Client: The target is an M67 family metallopeptidase from Helicobacter, possibly a single domain of it: MCLKLSTQHYQALLEHATKDSKLECCGYLLGYSQQNQNILNSIYPMRNAHSFPQTHFAFVPQEQLQVFHHCKSQNLQIIGIYHSHPSSPPIPSKEDLRFAYFEELSFLIISLQYGINLASYRISHNHTREERIEILGNSLR

The starting nanobody, numbered sequentially along its chain, is: QVQLQESGGGLVQPGGSLRLSCAASGTTRPSLIMGWYRQAPGKERELVASIFGPDTARYAESVEGRFTISRDNVKNTLYLQMNSLKPEDTAMYYCRDFERDSWGQGTQVTVSS

This is the structural model for those sequences.
């Protein structure tokens, strides 16, 4: 089980996570699933609507159907969710476990605590499992 | 292949409350996006509330503050708590699974003095 993304996707994630690096950023991972692999096509950045965005994130409710309609029009799926940890390691919080029934989603965390560190997880009601991240270049160099 | 069954509709006086339920069967995997629509006589079907993931909810302006969407992913059941009901809330209410593009049969809500 794996999350696959390009160097361009990686740069887009970092740009969003560092835009206001004291706050958690969040968004959707859009793409498709194949053979227990989530293959990123694009990110869908979202505003963090949480009242304590330094340590928490919440999606803007008014925009949730927009991402769904975007996926339909582009023949994409929501394959995951990403958010940043400005001051903590890339490990799911207790609140992140509320996604336990959506086991097919990649749950990507971008930590800014000691440089840039990425980790991705699949969350089930029984356990949290770290998945491999593959970063693929569009060209060889 | 998912079957959606609404329940909990009925006749209620203005200011009253109802709780609608939508039980999903034919799958054990909850859909990422679920919602409630309603259709009043002579009107188009309109989105009332939707929920993304476990708890990110959106409401039509006409029901915000009065209605609450929620879900139980263990039971694979969607809820709509409707408070402070008004005559204009009278409609057939439908459950929708957005991911699977499936609809329930509907449950009638009638608000009348």
């Amino acid at each position: 089980m794996c999350l696959k993304l390009s160097t361009q996707h990686y740069q887009a994630l970092l740009e969003h996570a560092t835009k206001d690096s004291k706050l958690e950023c969040c968004g959707y991972l859009l793409g498709y699933s194949q053979q227990n692999q989530n293959i990123l096509n694009s990110i869908y950045p979202m505003r963090n609507a949480h009242s304590f965005p330094q340590t928490h994130f919440a999606f803007v409710p008014q925009e949730q159907l927009q991402v769904f309609h975007h996926c339909k029009s582009q023949n994409l799926q929501i394959i995951g969710i990403y958010h940043s940890h400005p001051s903590s390691p890339p490990i799911p919080s207790k609140e992140d476990l509320r996604f336990a029934y959506f086991e097919e989603l990649s749950f990507l965390i971008i930590s800014l605590q000691y440089g840039i560190n990425l980790a991705s997880y699949r969350i089930s009601h029984n356990h949290t499992r770290e998945e491999r991240i593959e970063i693929l270049g569009n060209s060889l160099r | 292949q998912v079957q959606l069954q609404e329940s909990g509709g009925g006749l209620v006086q203005p200011g009253g409350s109802l709780r609608l339920s939508c039980a999903a069967s034919g799958t054990t995997r909850p859909s990422l996006i679920m919602g409630w629509y309603r259709q009043a006589p002579g009107k188009e079907r309109e989105l009332v509330a939707s929920i993304f993931g476990p708890d990110t909810a959106r409401y039509a302006e006409s029901v915000e503050g009065r209605f609450t969407i929620s879900r139980d992913n263990v039971k694979n059941t969607l809820y709509l708590q409707m408070n402070s009901l008004k005559p204009e809330d009278t409609a057939m209410y439908y459950c929708r699974d957005f991911e699977r593009d499936s609809w329930g049969q509907g449950t009638q809500v009638t608000v009348s003095s």

Consultant: Every structure and change in binding discussed here is a computed prediction, not a measurement.

Client: Before I put the binder's Gly53 to Glu on the order sheet, does it hurt binding?

Consultant: Yes, predicted binding suffers. This CDR2 glycine only grazes the target's Phe102, while glutamate packs against it. But the pose shifts, and despite some new packing, the binder's Ser50 loses its hydrogen bonding to target Gln64 and its Phe52 leaves target Tyr28. The loop as it stands may not accommodate the side chain. The starting design remains the incumbent.

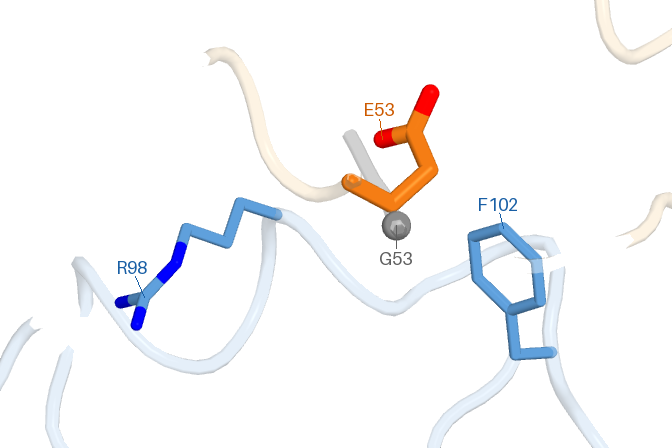
Gly53 to Glu near target Arg98 and Phe102, with the old side chain gray, the new one orange and target residues blue. Here and below, any dashes link polar atoms that lie close in one sampled model; the text counts only contacts that most of the models share.

Client: Which direction does binding move with Arg29 to Glu, Ile51 to Ala and Pro54 to Lys?

Consultant: Sharply downward in the prediction, with no reliable pose. Arg29 in CDR1 forms a salt bridge with the target's Glu104, Pro54 rests on its Arg98, Phe99 and Phe102, and Ile51 brushes its Gln64. The glutamate and lysine could each face a like charge, but no single mutation can be blamed.

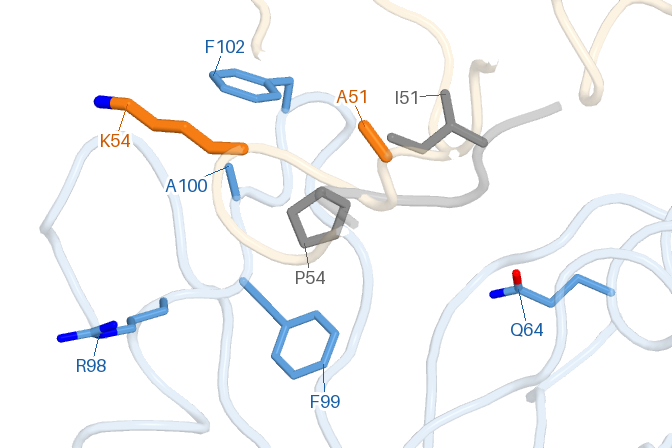
Pro54 to Lys and Ile51 to Ala near target Gln64, Arg98, Phe99 and Phe102.

Client: Would you expect Ser50 to Leu, Thr56 to Tyr and Phe98 to Val to help the binder engage?

Consultant: No, they should hinder it badly, and no convincing complex emerges. In the incumbent, Ser50 hydrogen-bonds to target Gln64, Thr56 packs on target Phe59 and Pro61, and Phe98 in CDR3 covers target Leu65 and Phe68. Crowding CDR2 while trimming CDR3 may spoil the fit.

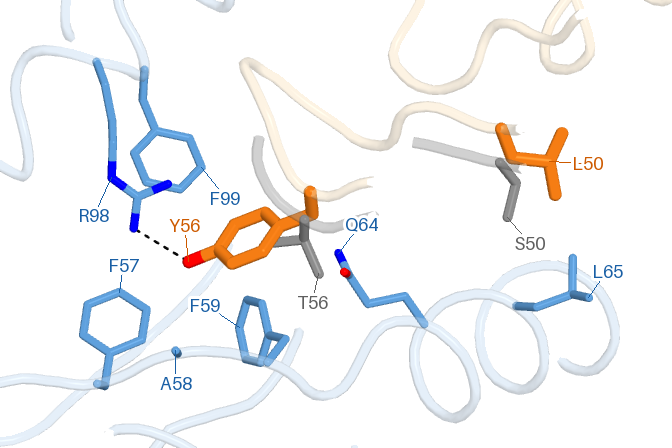
Thr56 to Tyr and Ser50 to Leu near target Phe59, Gln64 and Leu65.

Client: Does Asp55 to Gly undermine what the incumbent does well?

Consultant: Yes, it is predicted to. The CDR2 aspartate pairs with the target's Arg98, whereas glycine makes no lasting contact. Backbone hydrogen bonds to target Gln64 also go, as does the binder's Phe98 contact with target Phe68. Losing the salt bridge with nothing in return probably loosens the loop.

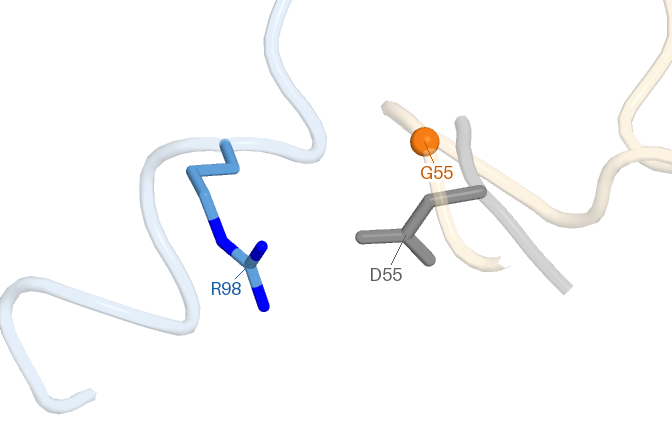
Asp55 to Gly beside target Arg98.

Client: Would a variant with Ser31 to Gly, Leu32 to Trp and Asp55 to Phe bind more weakly or more strongly?

Consultant: Probably neither; the prediction is roughly equal. Position 31 still skims target Phe102. Leu32 packs on the target's Ile78 and Phe102, while tryptophan hydrogen-bonds to its Tyr28 and reaches Ile81, Phe99, Phe102 and Leu105. Phe55 trades the salt bridge for packing around target Phe59 and Arg98. Those gains may be offset by the binder's Ser50 losing its bonding to Gln64. The incumbent stays.

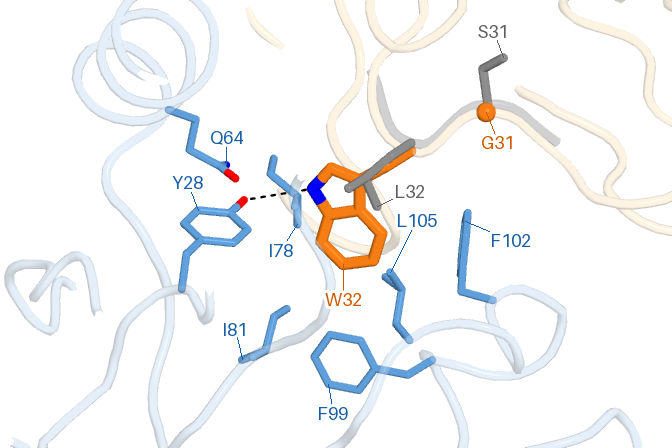
Leu32 to Trp and Ser31 to Gly near target Tyr28, Ile81, Phe99 and Phe102.

Client: Before I order Ser31 to Glu, Gly53 to Leu and Asp55 to Tyr, do they hurt binding?

Consultant: Yes, predicted binding suffers severely, and the pose is uncertain. Ser31 and Gly53, both at the edge of target Phe102, grow larger, while the salt bridge to target Arg98 is given up. Crowding is plausible, though the culprit is unclear.

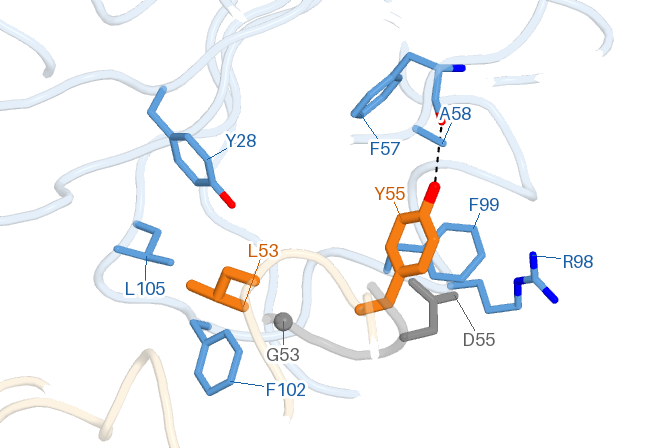
Asp55 to Tyr and Gly53 to Leu near target Tyr28, Arg98, Phe99 and Phe102.

Client: Which way does binding move with Ser50 to Phe?

Consultant: Nowhere; the prediction stays flat. Hydrogen bonding to the target's Gln64 gives way to ring packing on its Pro61 and Leu65, while the binder's Phe52 and Phe98 shed some contacts. The exchange seems about even.

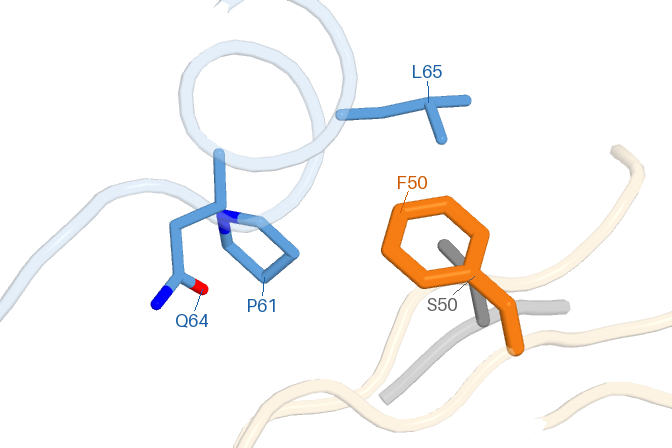
Ser50 to Phe beside target Pro61, Gln64 and Leu65.

Client: Would you expect Phe52 to Tyr to help?

Consultant: No, it should greatly hinder engagement, leaving no trustworthy pose. This CDR2 ring sits against the target's Tyr28, Phe59, Gln64 and Ile78. Tyrosine adds only a hydroxyl, so I infer that this largely nonpolar site lacks room or a hydrogen-bond partner for it.

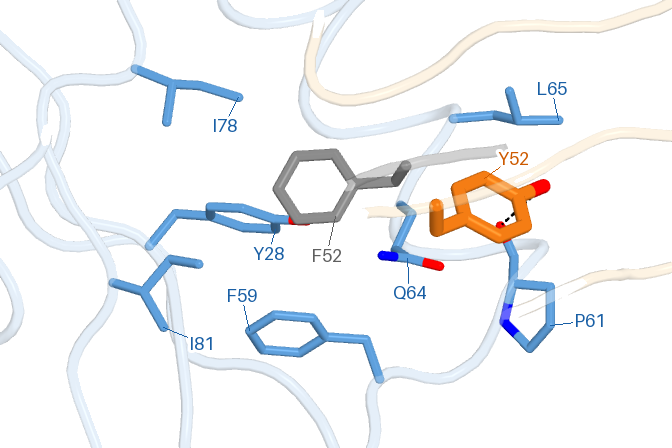
Phe52 to Tyr among target Tyr28, Phe59, Gln64 and Ile78.

Client: Does Glu99 to Gln undermine the incumbent?

Consultant: No, it is predicted to keep pace. Either CDR3 side chain only grazes target Phe68, so the charge seems unimportant here. Backbone bonding to target Gln64 moves from the binder's Ser50 and Phe52 to its Thr56, and its Ile33 slips off Phe68.

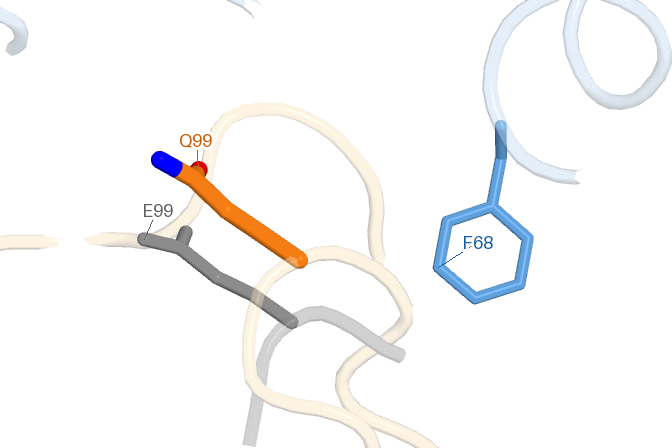
Glu99 to Gln beside target Phe68.

Client: Would Ser50 to Thr bind more weakly or more strongly?

Consultant: Probably about equally, by prediction. Threonine packs on target Leu65 instead of hydrogen-bonding to target Gln64, and the binder's Phe52 loses its backbone bond there. As with phenylalanine, nonpolar contact appears to compensate.

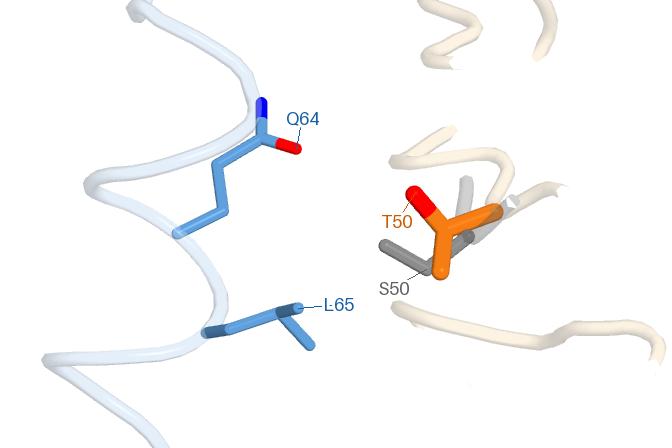
Ser50 to Thr beside target Gln64 and Leu65.

Client: Before Asp55 to Thr goes on the order sheet, does it hurt?

Consultant: Yes, binding is expected to suffer. Uncharged threonine hardly reaches the target's Arg98, and the binder's Ser50 loses its backbone bond to target Gln64. Again the salt bridge disappears without apparent compensation.

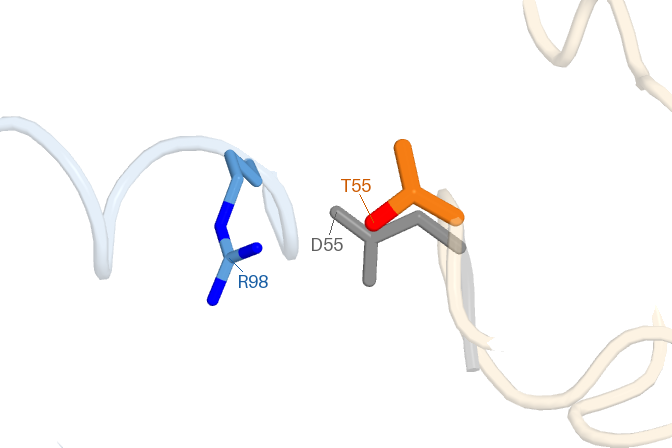
Asp55 to Thr beside target Arg98.

Client: Which direction does binding move with Ser31 to Phe?

Consultant: Downward in the prediction, and without a dependable pose. The CDR1 serine has only a glancing contact with target Phe102, so the contacts do not explain the drop.

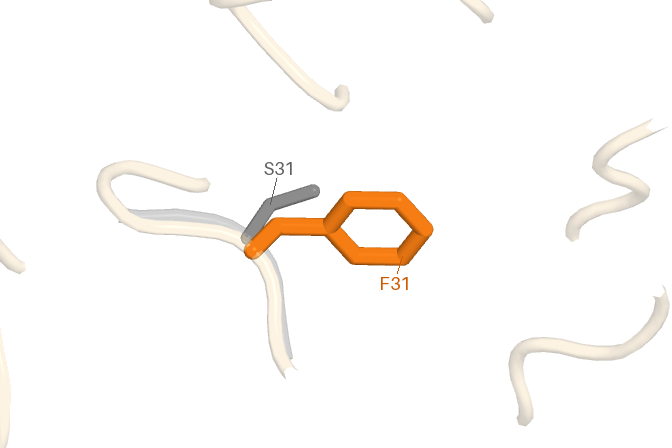
Ser31 to Phe, with no target residue close enough to draw.

Client: Would you expect Phe98 to His to help engagement?

Consultant: No, it looks unaffected in the model. The smaller, more polar ring keeps the target's Leu65 but releases its Phe68. The binder's Glu99 now packs on Phe68, perhaps making up the difference, although its Ser50 loses a backbone bond to target Gln64.

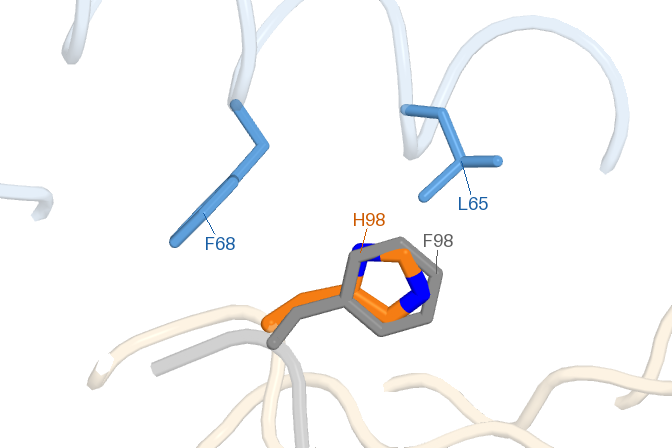
Phe98 to His beside target Leu65 and Phe68.

Client: Do Leu32 to Phe, Ala57 to Ser and Arg58 to Ile undermine the incumbent?

Consultant: No, they are predicted to keep pace. Phe32 leaves the target's Ile78 but spreads across its Tyr28, Ile81, Phe99, Phe102 and Leu105. Ser57 remains peripheral, and Ile58 adds target Leu65 to arginine's contacts with Pro61 and Gln62. As in the tryptophan variant, the binder's Ser50 loses target Gln64 and its Phe52 leaves Tyr28, possibly cancelling the gains. The starting design is still the incumbent.

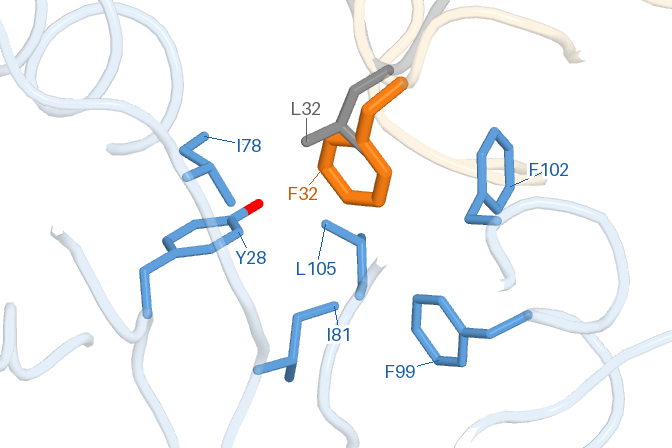
Leu32 to Phe among target Tyr28, Ile78, Ile81, Phe99, Phe102 and Leu105.

Client: Would Arg58 to Tyr bind more weakly or more strongly?

Consultant: More strongly, according to the prediction. Both CDR2 side chains lie against the target's helical Pro61 and Gln62, so no new partner explains it. A flat, rigid ring may suit the proline surface better than a flexible, charged chain. This variant becomes the incumbent.

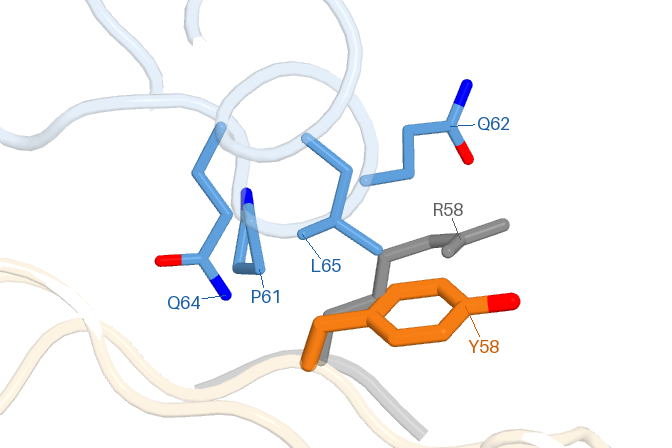
Arg58 to Tyr near target Pro61, Gln62, Gln64 and Leu65.

Client: Before I order Pro54 to Gly on top of that, does it hurt?

Consultant: Yes, predicted binding suffers. Proline's packing on the target's Arg98, Phe99 and Phe102 is replaced by a backbone hydrogen bond to Arg98. The binder's Phe52 gains target Ile81 and Phe99, but its Asp55 loses the salt bridge and its Arg71 leaves Phe102. Those losses probably outweigh the gains, so Pro54 stays in the incumbent.

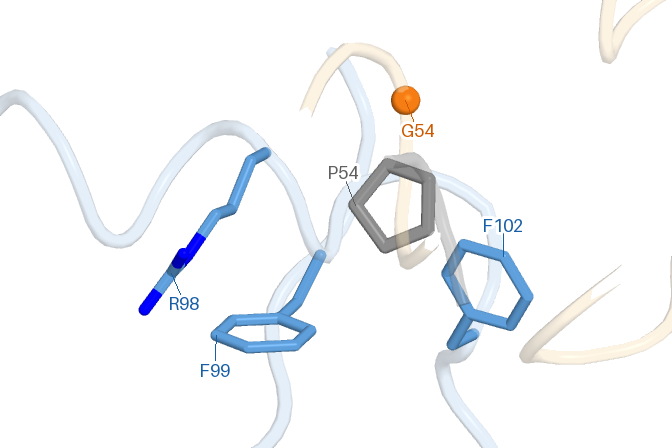
Pro54 to Gly beside target Arg98, Phe99 and Phe102.

Client: Which direction does binding move with Ile33 to Gly?

Consultant: Upward, in the prediction. The CDR1 isoleucine packs on target Phe68, which glycine scarcely meets, and the pose shifts. The binder's Leu32 takes up Phe68, its Thr28 hydrogen-bonds to target Glu104, and its Phe52 gains target Pro61 while leaving Tyr28. Its Arg29 and Thr56 lose some packing. Removing bulk may let the binder settle more comfortably. The new incumbent carries Gly33 and Tyr58.

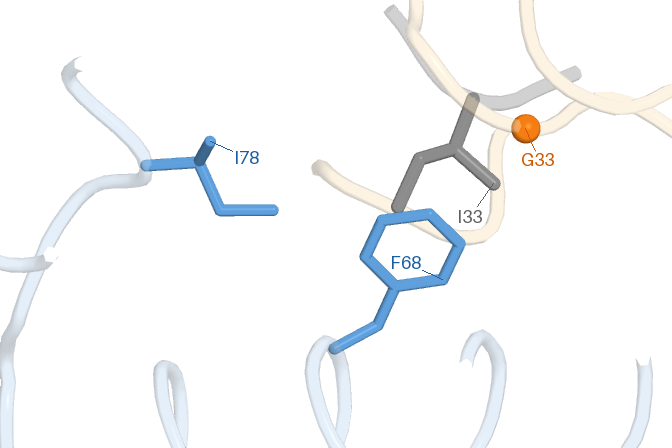
Ile33 to Gly near target Phe68 and Ile78.

Client: Would you expect Gly53 to Glu, Pro54 to Gly and Asp55 to Gly together to help?

Consultant: Yes, they should help, and this variant becomes the incumbent. Where glycine only grazed the target's Phe102, Glu53 hydrogen-bonds to its Tyr28 and Gln64 and packs on Tyr28, Ile81, Phe99 and Phe102. Positions 54 and 55 largely give up their contacts, including the salt bridge. The binder's Thr56 gains a hydrogen bond to Gln64, while its Thr28 loses the one to target Glu104.

Each mutation alone lowered predicted binding in an earlier incumbent. The glycines may let the loop place glutamate where its polar tip finds partners, though Gly33 and Tyr58 could contribute too.

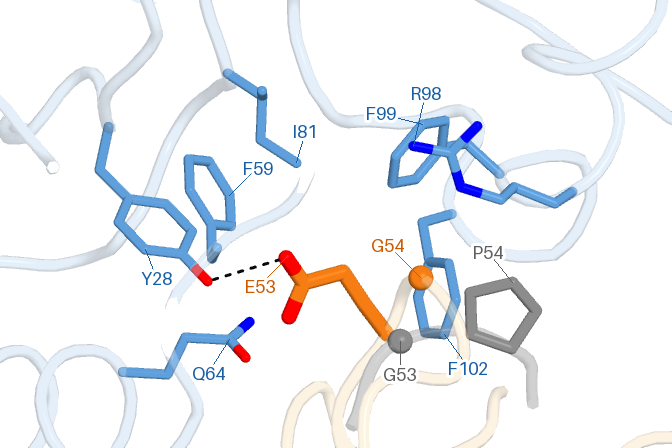
Gly53 to Glu and Pro54 to Gly near target Tyr28, Gln64, Ile81, Arg98, Phe99 and Phe102.

Client: Which design is best overall?

Consultant: That last variant, with Gly33, Glu53, Gly54, Gly55 and Tyr58. Its modelled interface is confident, and it is predicted to bind far better than the start: QVQLQESGGGLVQPGGSLRLSCAASGTTRPSLGMGWYRQAPGKERELVASIFEGGTAYYAESVEGRFTISRDNVKNTLYLQMNSLKPEDTAMYYCRDFERDSWGQGTQVTVSS

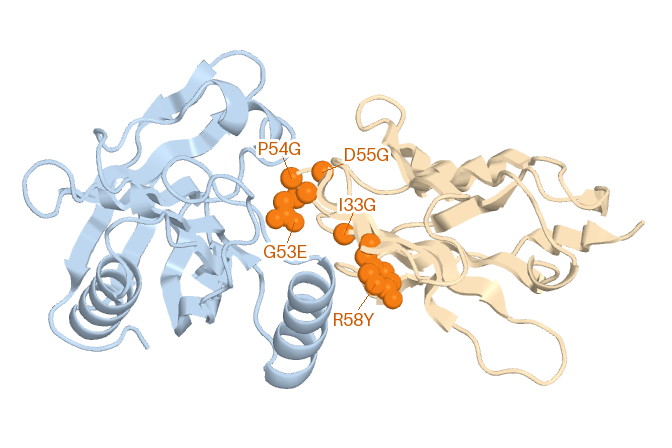
The final complex, with the target pale blue, the binder pale orange and side chains that differ from the start as orange spheres.

Client: So what does this target want from a binder?

Consultant: The predictions favor nonpolar packing with well-placed polar partners. On the target's helix, the binder's Phe52 covers Pro61, Gln64, Leu65 and Phe68, Tyr58 lies on Pro61 and Gln62, and Phe98 meets Leu65 and Phe68. The binder's Leu32 spans target Phe68, Ile78, Phe102 and Leu105, helped apparently by glycine at 33. Glu53 reaches target Tyr28 and Gln64, but is favored only in the variant with glycines at 54 and 55.

Around that core, the binder's Arg29 pairs with target Glu104 and its Asp101 with target Lys72, while its Pro30, Asn73 and Val74 rest on target Tyr101. Binder positions 50, 98 and 99 tolerate some substitution without predicted gain.

The predictions argue against tyrosine at 52, phenylalanine at 31, and removing Pro54 or the Asp55 salt bridge without a compensating change. They also give no net advantage to the variants with larger aromatics at 32, despite their wider contact.